Scientist: The target is a bacterial DUF433 domain-containing protein: MATAIDIGTLITQSPEVCDGRPRVAGTGVTVMRIAGWHRLGSNPEEIARKTGLTLAQIHAALAYYHANQETIDSDLDHEASEYDRLANEHRPKQR

The starting antibody Fv, with heavy (H:) and light (L:) chains each numbered sequentially, is: VH: EVQLVQSGAEVKKPGESLKISCKGSGYTFTDYGVGWVRQMPGKGLEWMGIIRPSDSATRYSPSFQGQVTISADKSISTAYLQWSSLKASDTAMYYCARTFGSHSLYSPFAYWGQGTLVTVSS VL: QSVLTQPPSVSGAPGQRVTISCTGSSSNIGDGFEVHWYQQLPGTAPKLLIYGDDIRLSGVPDRFSGSKSGTSASLAITGLQSEDEADYYCQSHDSSLLASVFGGGTKLTVL

This is the structural model for those sequences.
Amino acid sequence: MATAIDIGTLITQSPEVCDGRPRVAGTGVTVMRIAGWHRLGSNPEEIARKTGLTLAQIHAALAYYHANQETIDSDLDHEASEYDRLANEHRPKQR
Amino acid sequence: EVQLVQSGAEVKKPGESLKISCKGSGYTFTDYGVGWVRQMPGKGLEWMGIIRPSDSATRYSPSFQGQVTISADKSISTAYLQWSSLKASDTAMYYCARTFGSHSLYSPFAYWGQGTLVTVSS
Amino acid sequence: QSVLTQPPSVSGAPGQRVTISCTGSSSNIGDGFEVHWYQQLPGTAPKLLIYGDDIRLSGVPDRFSGSKSGTSASLAITGLQSEDEADYYCQSHDSSLLASVFGGGTKLTVL
Repeated sequence: MATAIDIGTLITQSPEVCDGRPRVAGTGVTVMRIAGWHRLGSNPEEIARKTGLTLAQIHAALAYYHANQETIDSDLDHEASEYDRLANEHRPKQR
Repeated sequence: EVQLVQSGAEVKKPGESLKISCKGSGYTFTDYGVGWVRQMPGKGLEWMGIIRPSDSATRYSPSFQGQVTISADKSISTAYLQWSSLKASDTAMYYCARTFGSHSLYSPFAYWGQGTLVTVSS
Repeated sequence: QSVLTQPPSVSGAPGQRVTISCTGSSSNIGDGFEVHWYQQLPGTAPKLLIYGDDIRLSGVPDRFSGSKSGTSASLAITGLQSEDEADYYCQSHDSSLLASVFGGGTKLTVL
């Protein structure tokens, strides 16, 4: 009997890679980044073309994201807030 | 306004110890990592290491592991870089920098200190 | 030898396009780790320009752009201006070193 892929093995985390953030196993592509593109409206096929990942890897990342959505959305929202903060601090002062 | 203010320039002799500081303000210090970057005269940037002040987790570049100690005192929002015994080859500009996002010790550096020039000579 | 290789210098005339390469390996850029770009003007601390391969910070002119393919990344600057004269550094994570690394840096000269 052929062994089915355990889709849980497609996502991994280790403290020494990406600060332990969940990522696609064997790569540096984080679940957070895939979730970010998903939130901006990219479909899995577009993400696959951008990253060179398989649809199985992308859907595993999205499943992980939805299972852990509160934490990952918090990280994404924090990144967006810092982006806005940097933008404001680099704008010229108005007189 | 987020600011990182580093301690002043140092002139030292080989064998002396040194601890330089980086004080963060305008943000919650424990929400971000603070890294250290060396730039030897006329040379490029070298990632030395980083600390997460909330739990003191640290990471070092292999080139600096065992050569320096990175630490933080979260009660005064200050990160430190220290040597137990300086060498002439430690002469460089040292920058501290705060990460862009929380929770990542490998995040890009969004805010930078002004630099601390360390000169080590006989 | 630097883990991330950049040309030591590039130059261009005002208004031209230049590119700065950042060549890594399978343990960094080739594994899909993000590339970040910094500008260092003479006598100043570095400044983050681009993170996450191609995300330009607000306030950075849109003539700066980043891209990544395979084991390499590139910073492109179009409409070159005299104030773009600076040193430019790429940065990525390396899973073999378990550390972040900077490229060796590129001095951009505007002719």

All structures and effects on binding here are a model's plausible estimates, not measurements.

What happens with Y to L at position H:111?

Colleague: H:Y111, in CDR-H3, rests against target residues L86 and E89. Computed binding is about unchanged, so the starting design remains the incumbent, the best so far. The leucine finds no stable contact, and the binder also loses its hold on target H78 and P15. These contacts appear to be dispensable in this design.

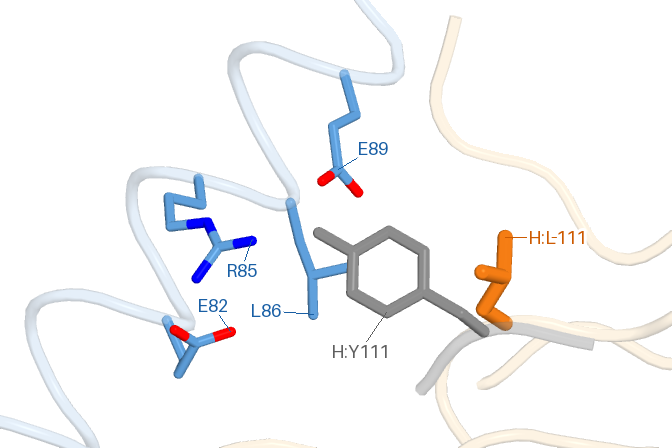
Y to L at position H:111, with the old side chain gray, the new one orange, and target E82, R85, L86 and E89 blue. The close-ups each come from a single predicted structure, whose polar contacts are dashed; the discussion ignores those that don't recur across predictions.

Scientist: What about F to Y at position H:100?

Colleague: H:F100, also in CDR-H3, sits among E79, E82, Y83 and L86 on a target helix. Predicted affinity decreases sharply, and the variant cannot be placed on the target reliably. Tyrosine adds only a hydroxyl, which suggests that the site lacks either room or a hydrogen-bond partner for it.

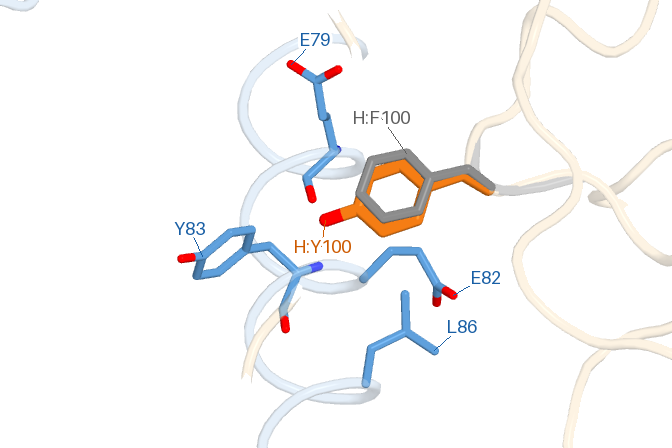
F to Y at position H:100, overlaid on the earlier design's pose, with target E79, E82, Y83 and L86.

Scientist: How does L to F at position H:105 fare?

Colleague: This CDR-H3 leucine lies against D19 in a target loop. Computed binding goes down, and the binding arrangement becomes uncertain. A larger, rigid ring may be harder to fit beside that loop.

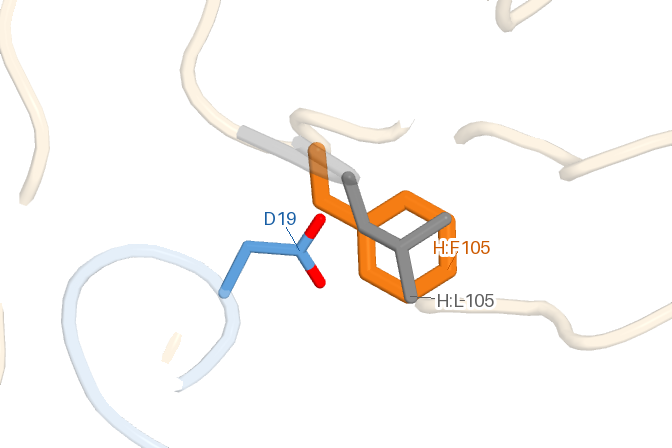
L to F at position H:105, beside target D19.

Scientist: And Y to I at position H:111?

Colleague: That is again the tyrosine against target L86 and E89. Predicted affinity holds roughly level, and the incumbent stays. Isoleucine keeps the contact with L86, while H:V2 gains packing against E89. Elsewhere, H:Y32 stops packing against target H78, and H:R59 loses its hydrogen bond to target P15. With leucine and isoleucine both tolerated, the ring seems optional here.

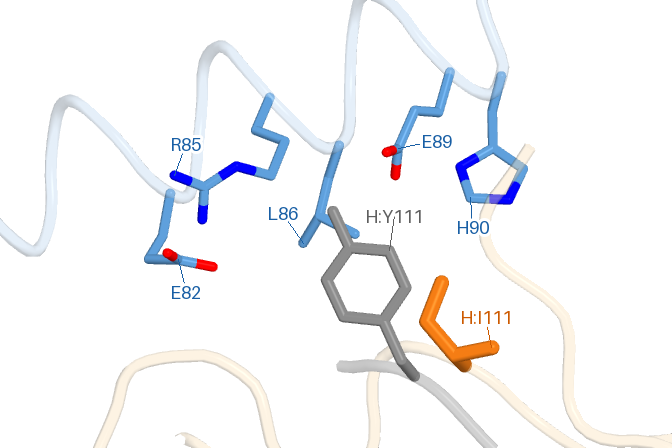
Y to I at position H:111, near target residues including L86, E89 and H90.

Scientist: What does G to E at position H:26 do?

Colleague: The backbone of this CDR-H1 glycine hydrogen-bonds to target R85. The replacement sends computed binding down and leaves no dependable model of the complex. A glutamate near an arginine looks attractive, but the loop may need a backbone shape that glycine adopts more easily.

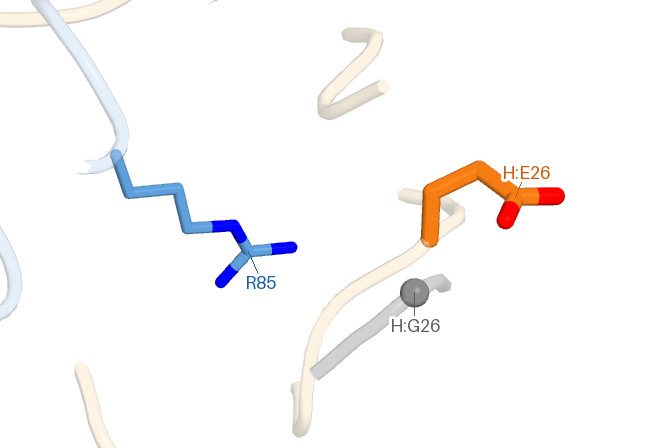
G to E at position H:26, beside target R85.

Scientist: Suppose a round combines A to E at position H:110 with Y to V at position L:51.

Colleague: H:A110 in CDR-H3 touches target L86, and the framework residue L:Y51 lies against target E79 and Y83. There is a large decrease in predicted affinity, with no trustworthy pose. A charge beside leucine could be costly, as could losing the broad tyrosine ring, but this round cannot separate the two.

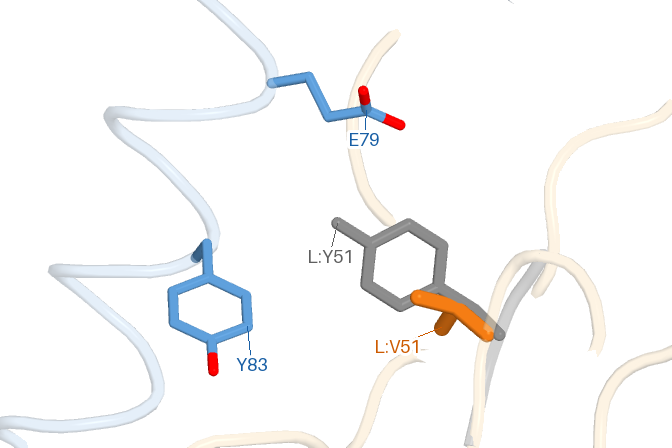
Y to V at position L:51, overlaid on the earlier design's pose, with target E79 and Y83.

Scientist: What about S to G at position H:107?

Colleague: This CDR-H3 serine has no lasting contact with the target. Computed binding goes up, and the variant becomes the incumbent. Glycine makes no steady contact either, but hydrogen bonds appear from the H:G101 backbone to target H78, from H:S104 to target D19, and from L:Y51 to target E79. Packing is lost between H:V2 and target R85, and between H:L105 and D19. Glycine probably lets the loop settle into a shape that serves its neighbours better.

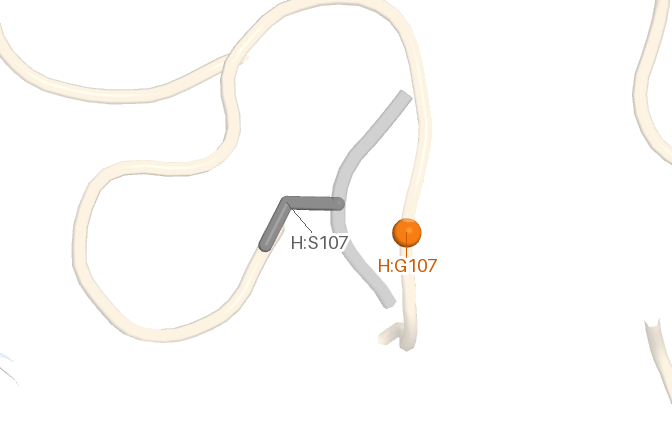
S to G at position H:107, with no target residue close enough to be drawn.

Scientist: With H:G107 carried forward, what does S to D at position L:58 do?

Colleague: L:S58 in CDR-L2 nestles against target Y83 and A87, with a backbone hydrogen bond to Y83. Predicted affinity decreases steeply, and the antibody's placement is unresolved. The spot may be too snug for a carboxylate, and the nearby target D84 could repel it.

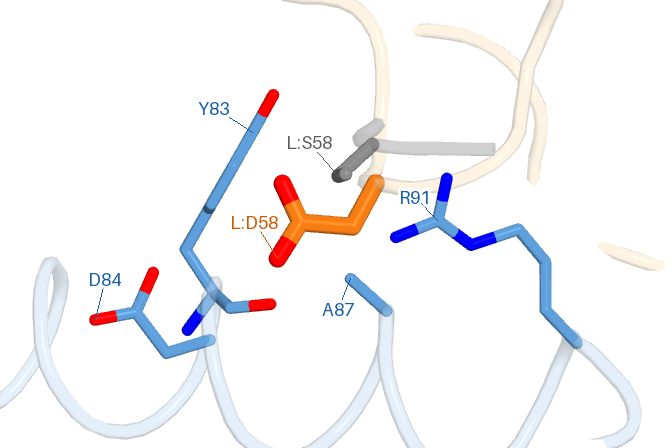
S to D at position L:58, overlaid on the earlier design's pose, with target Y83, D84, A87 and R91.

Scientist: And Y to R at position L:51, together with H to N at position L:93?

Colleague: L:Y51 now hydrogen-bonds to target E79 while lying against E79 and Y83. L:H93 in CDR-L3 only grazes target E16. Computed binding goes down a long way, and no reliable complex emerges. Both rounds that remove L:Y51 fare badly, hinting that its ring matters, though each includes another replacement that could be responsible.

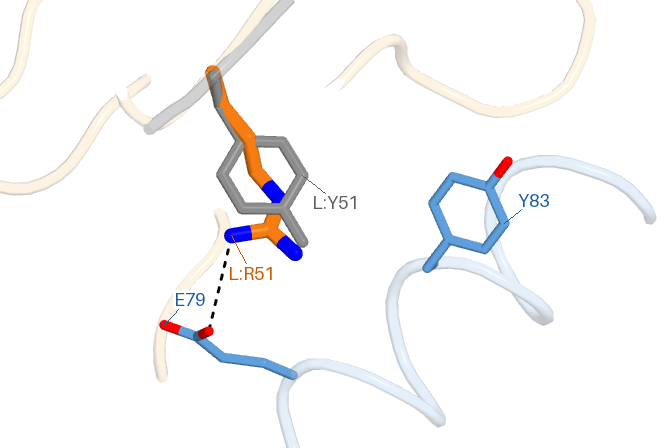
Y to R at position L:51, beside target E79 and Y83.

Scientist: How about R to Y at position H:98?

Colleague: H:R98, at the base of CDR-H3, forms a salt bridge with target E82. Predicted affinity decreases. The tyrosine hydrogen-bonds to target R85 instead, while the backbone bonds from H:G26 to R85 and from H:G101 to target H78 disappear, along with the contact between H:F100 and target L86. The new bond apparently cannot repay the loss of the charge pair and the surrounding fit.

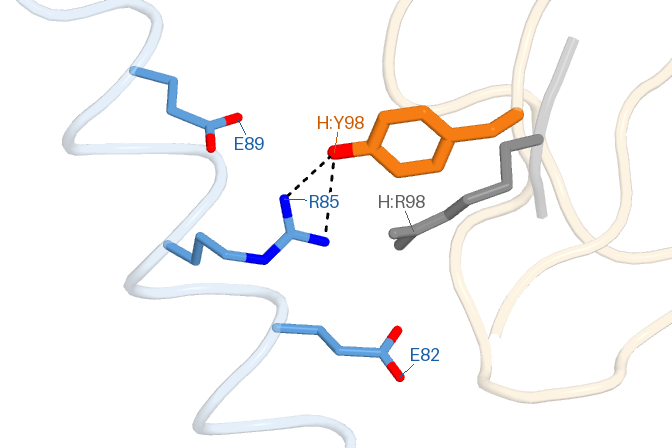
R to Y at position H:98, with target E82, R85 and E89.

Scientist: What comes of F to L at position H:100 plus H to D at position H:103?

Colleague: H:F100 still sits among target E79, E82, Y83 and L86, whereas H:H103 just brushes target D19 and R21. Computed binding goes down heavily, with no convincing pose. Leucine may fill the helix site poorly, and the new aspartate may repel D19. This pair alone cannot show which matters.

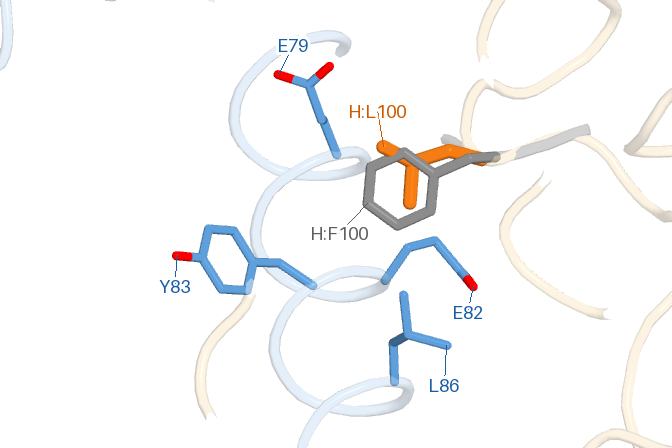
F to L at position H:100, with target E79, E82, Y83 and L86.

Scientist: What about S to E at position L:58?

Colleague: This is the serine tucked against target Y83 and A87. As with aspartate, predicted affinity decreases greatly and the pose is uncertain. A longer reach does not rescue the acid, so charge, bulk or both are probably unwelcome.

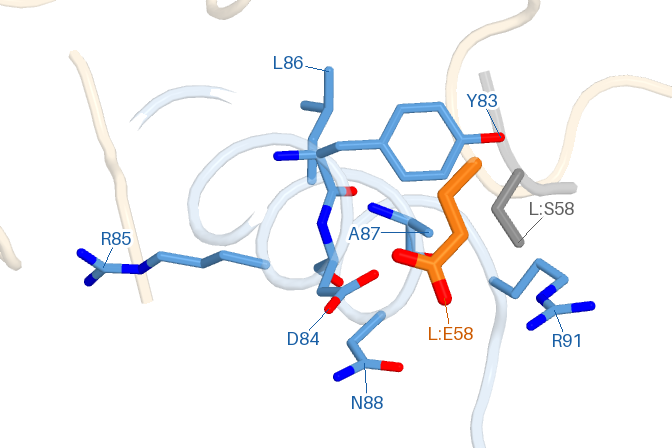
S to E at position L:58, overlaid on the earlier design's pose, with target residues including Y83, D84 and A87.

Scientist: Take R to A at position H:59 with G to A at position L:32. What follows?

Colleague: H:R59 in CDR-H2 hydrogen-bonds to the backbone of target P15 and leans on E16. L:G32 in CDR-L1 skims target G28 and V29. Computed binding goes far down, leaving no clear binding arrangement. Shortening the arginine may remove useful contacts, or the added methyl at L:32 may crowd the target loop. Neither effect is isolated.

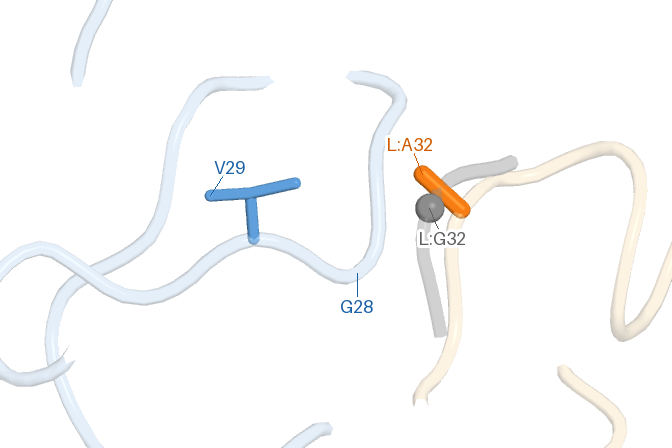
G to A at position L:32, beside target G28 and V29.

Scientist: And F to L at position H:100 by itself?

Colleague: Now the only change is to the ring that meets target E79, E82, Y83 and L86. Predicted affinity again decreases sharply, without a reliable pose. This replacement is thus enough for a large loss, and the effect of H:D103 remains unknown. Since tyrosine also fares badly, the site seems to favor a flat, nonpolar ring of just phenylalanine's size.

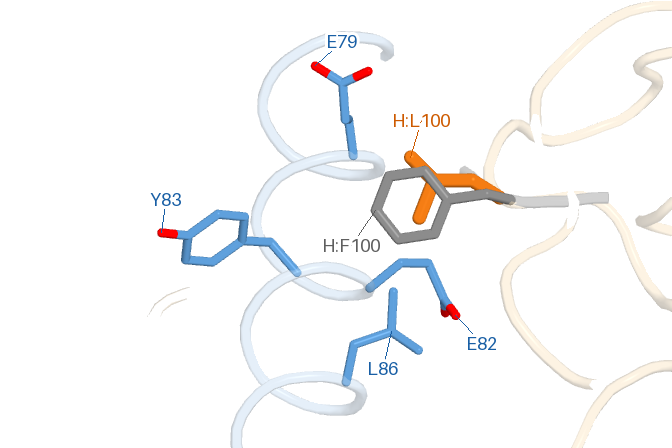
F to L at position H:100, among target E79, E82, Y83 and L86.

Scientist: What does H to F at position L:93 do?

Colleague: The histidine makes only glancing contact with target E16. Predicted affinity increases, making this the new incumbent. Phenylalanine packs against target V17, although H:Y106 loses its packing with target C18 and D19. A nonpolar ring is probably a better partner for valine than the polar histidine is.

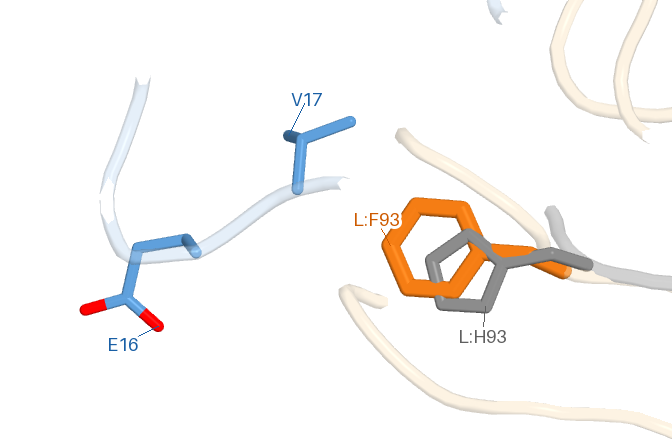
H to F at position L:93, beside target E16 and V17.

Scientist: Keeping H:G107 and L:F93, what about Y to T at position H:106 with D to G at position L:31?

Colleague: H:Y106 now scarcely reaches target E16 and D19, and L:D31 in CDR-L1 shares a backbone-to-backbone hydrogen bond with target G28. Computed binding goes up, and both replacements join the incumbent. The threonine fits against D19 and hydrogen-bonds to it through both backbone and side chain. L:G31 keeps the bond to G28, and L:F33 gains contact with target T27. A short hydroxyl side chain plausibly suits the aspartate, and glycine may ease the fit of CDR-L1, but the gain belongs to the pair.

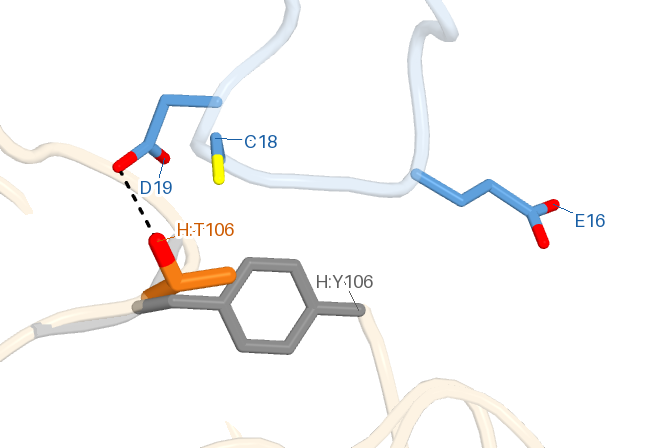
Y to T at position H:106, with target E16, C18 and D19.

Scientist: How does Y to L at position H:32 fare?

Colleague: H:Y32 in CDR-H1 hydrogen-bonds to target H78 and E82 and rests against E82. The result is a decrease in predicted affinity, so the tyrosine stays. Leucine holds no stable contact, and H:T106 loses its packing against target D19. The likely cause is that leucine has neither the reach nor the hydroxyl for this polar patch.

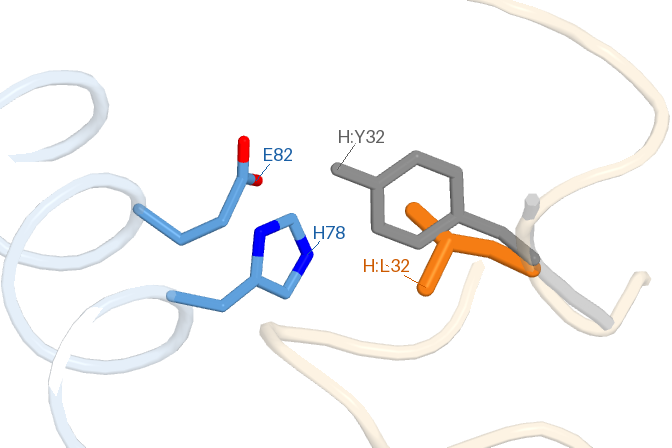
Y to L at position H:32, with target H78 and E82.

Scientist: Which design ranks highest overall?

Colleague: It is the one carrying S to G at position H:107, H to F at position L:93, Y to T at position H:106 and D to G at position L:31. Its predicted affinity is far above that of the start, and its interface is modelled with confidence. Its sequence is: VH: EVQLVQSGAEVKKPGESLKISCKGSGYTFTDYGVGWVRQMPGKGLEWMGIIRPSDSATRYSPSFQGQVTISADKSISTAYLQWSSLKASDTAMYYCARTFGSHSLTGPFAYWGQGTLVTVSS VL: QSVLTQPPSVSGAPGQRVTISCTGSSSNIGGGFEVHWYQQLPGTAPKLLIYGDDIRLSGVPDRFSGSKSGTSASLAITGLQSEDEADYYCQSFDSSLLASVFGGGTKLTVL

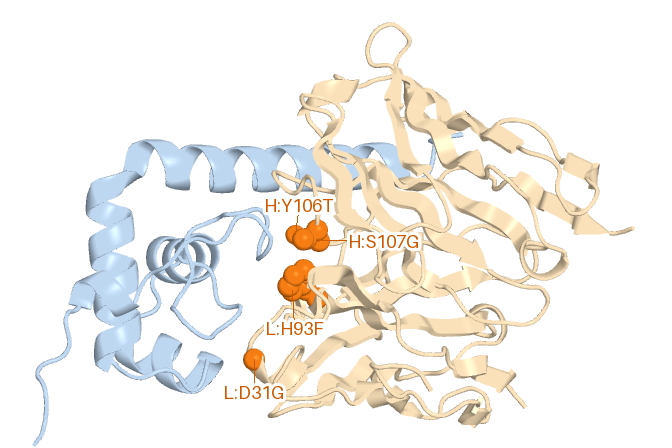
The whole final complex, with the target pale blue, the binder pale orange, and side chains that differ from the start as orange spheres.

Scientist: So what does this target want from a binder?

Colleague: The predictions favor a grip on both the helix spanning target H78 to E89 and the loops around target D19 and G28. On the helix, they favor phenylalanine at H:100, with arginine at H:98 and tyrosine at H:32 to engage target E82. Small residues suit the close backbone contacts, serine at L:58 and glycine at H:26. L:Y51 and H:A110 look worth keeping, though that evidence comes only from paired replacements, while H:111 accepts leucine or isoleucine as well as tyrosine.

At the loops, the predictions favor a nonpolar ring at L:93 against target V17, and glycine at H:107, which probably helps shape CDR-H3. The best design meets target D19 with the small hydroxyl side chains of H:S104 and H:T106, the latter favored jointly with L:G31. It also has salt bridges from L:E34 to target R33 and from L:D54 to target K50, whose worth no round tests.

The predictions argue against acids at L:58 or H:26, phenylalanine at H:105, leucine at H:32 and tyrosine at H:98. At H:100, even replacements as conservative as tyrosine or leucine send computed binding far down.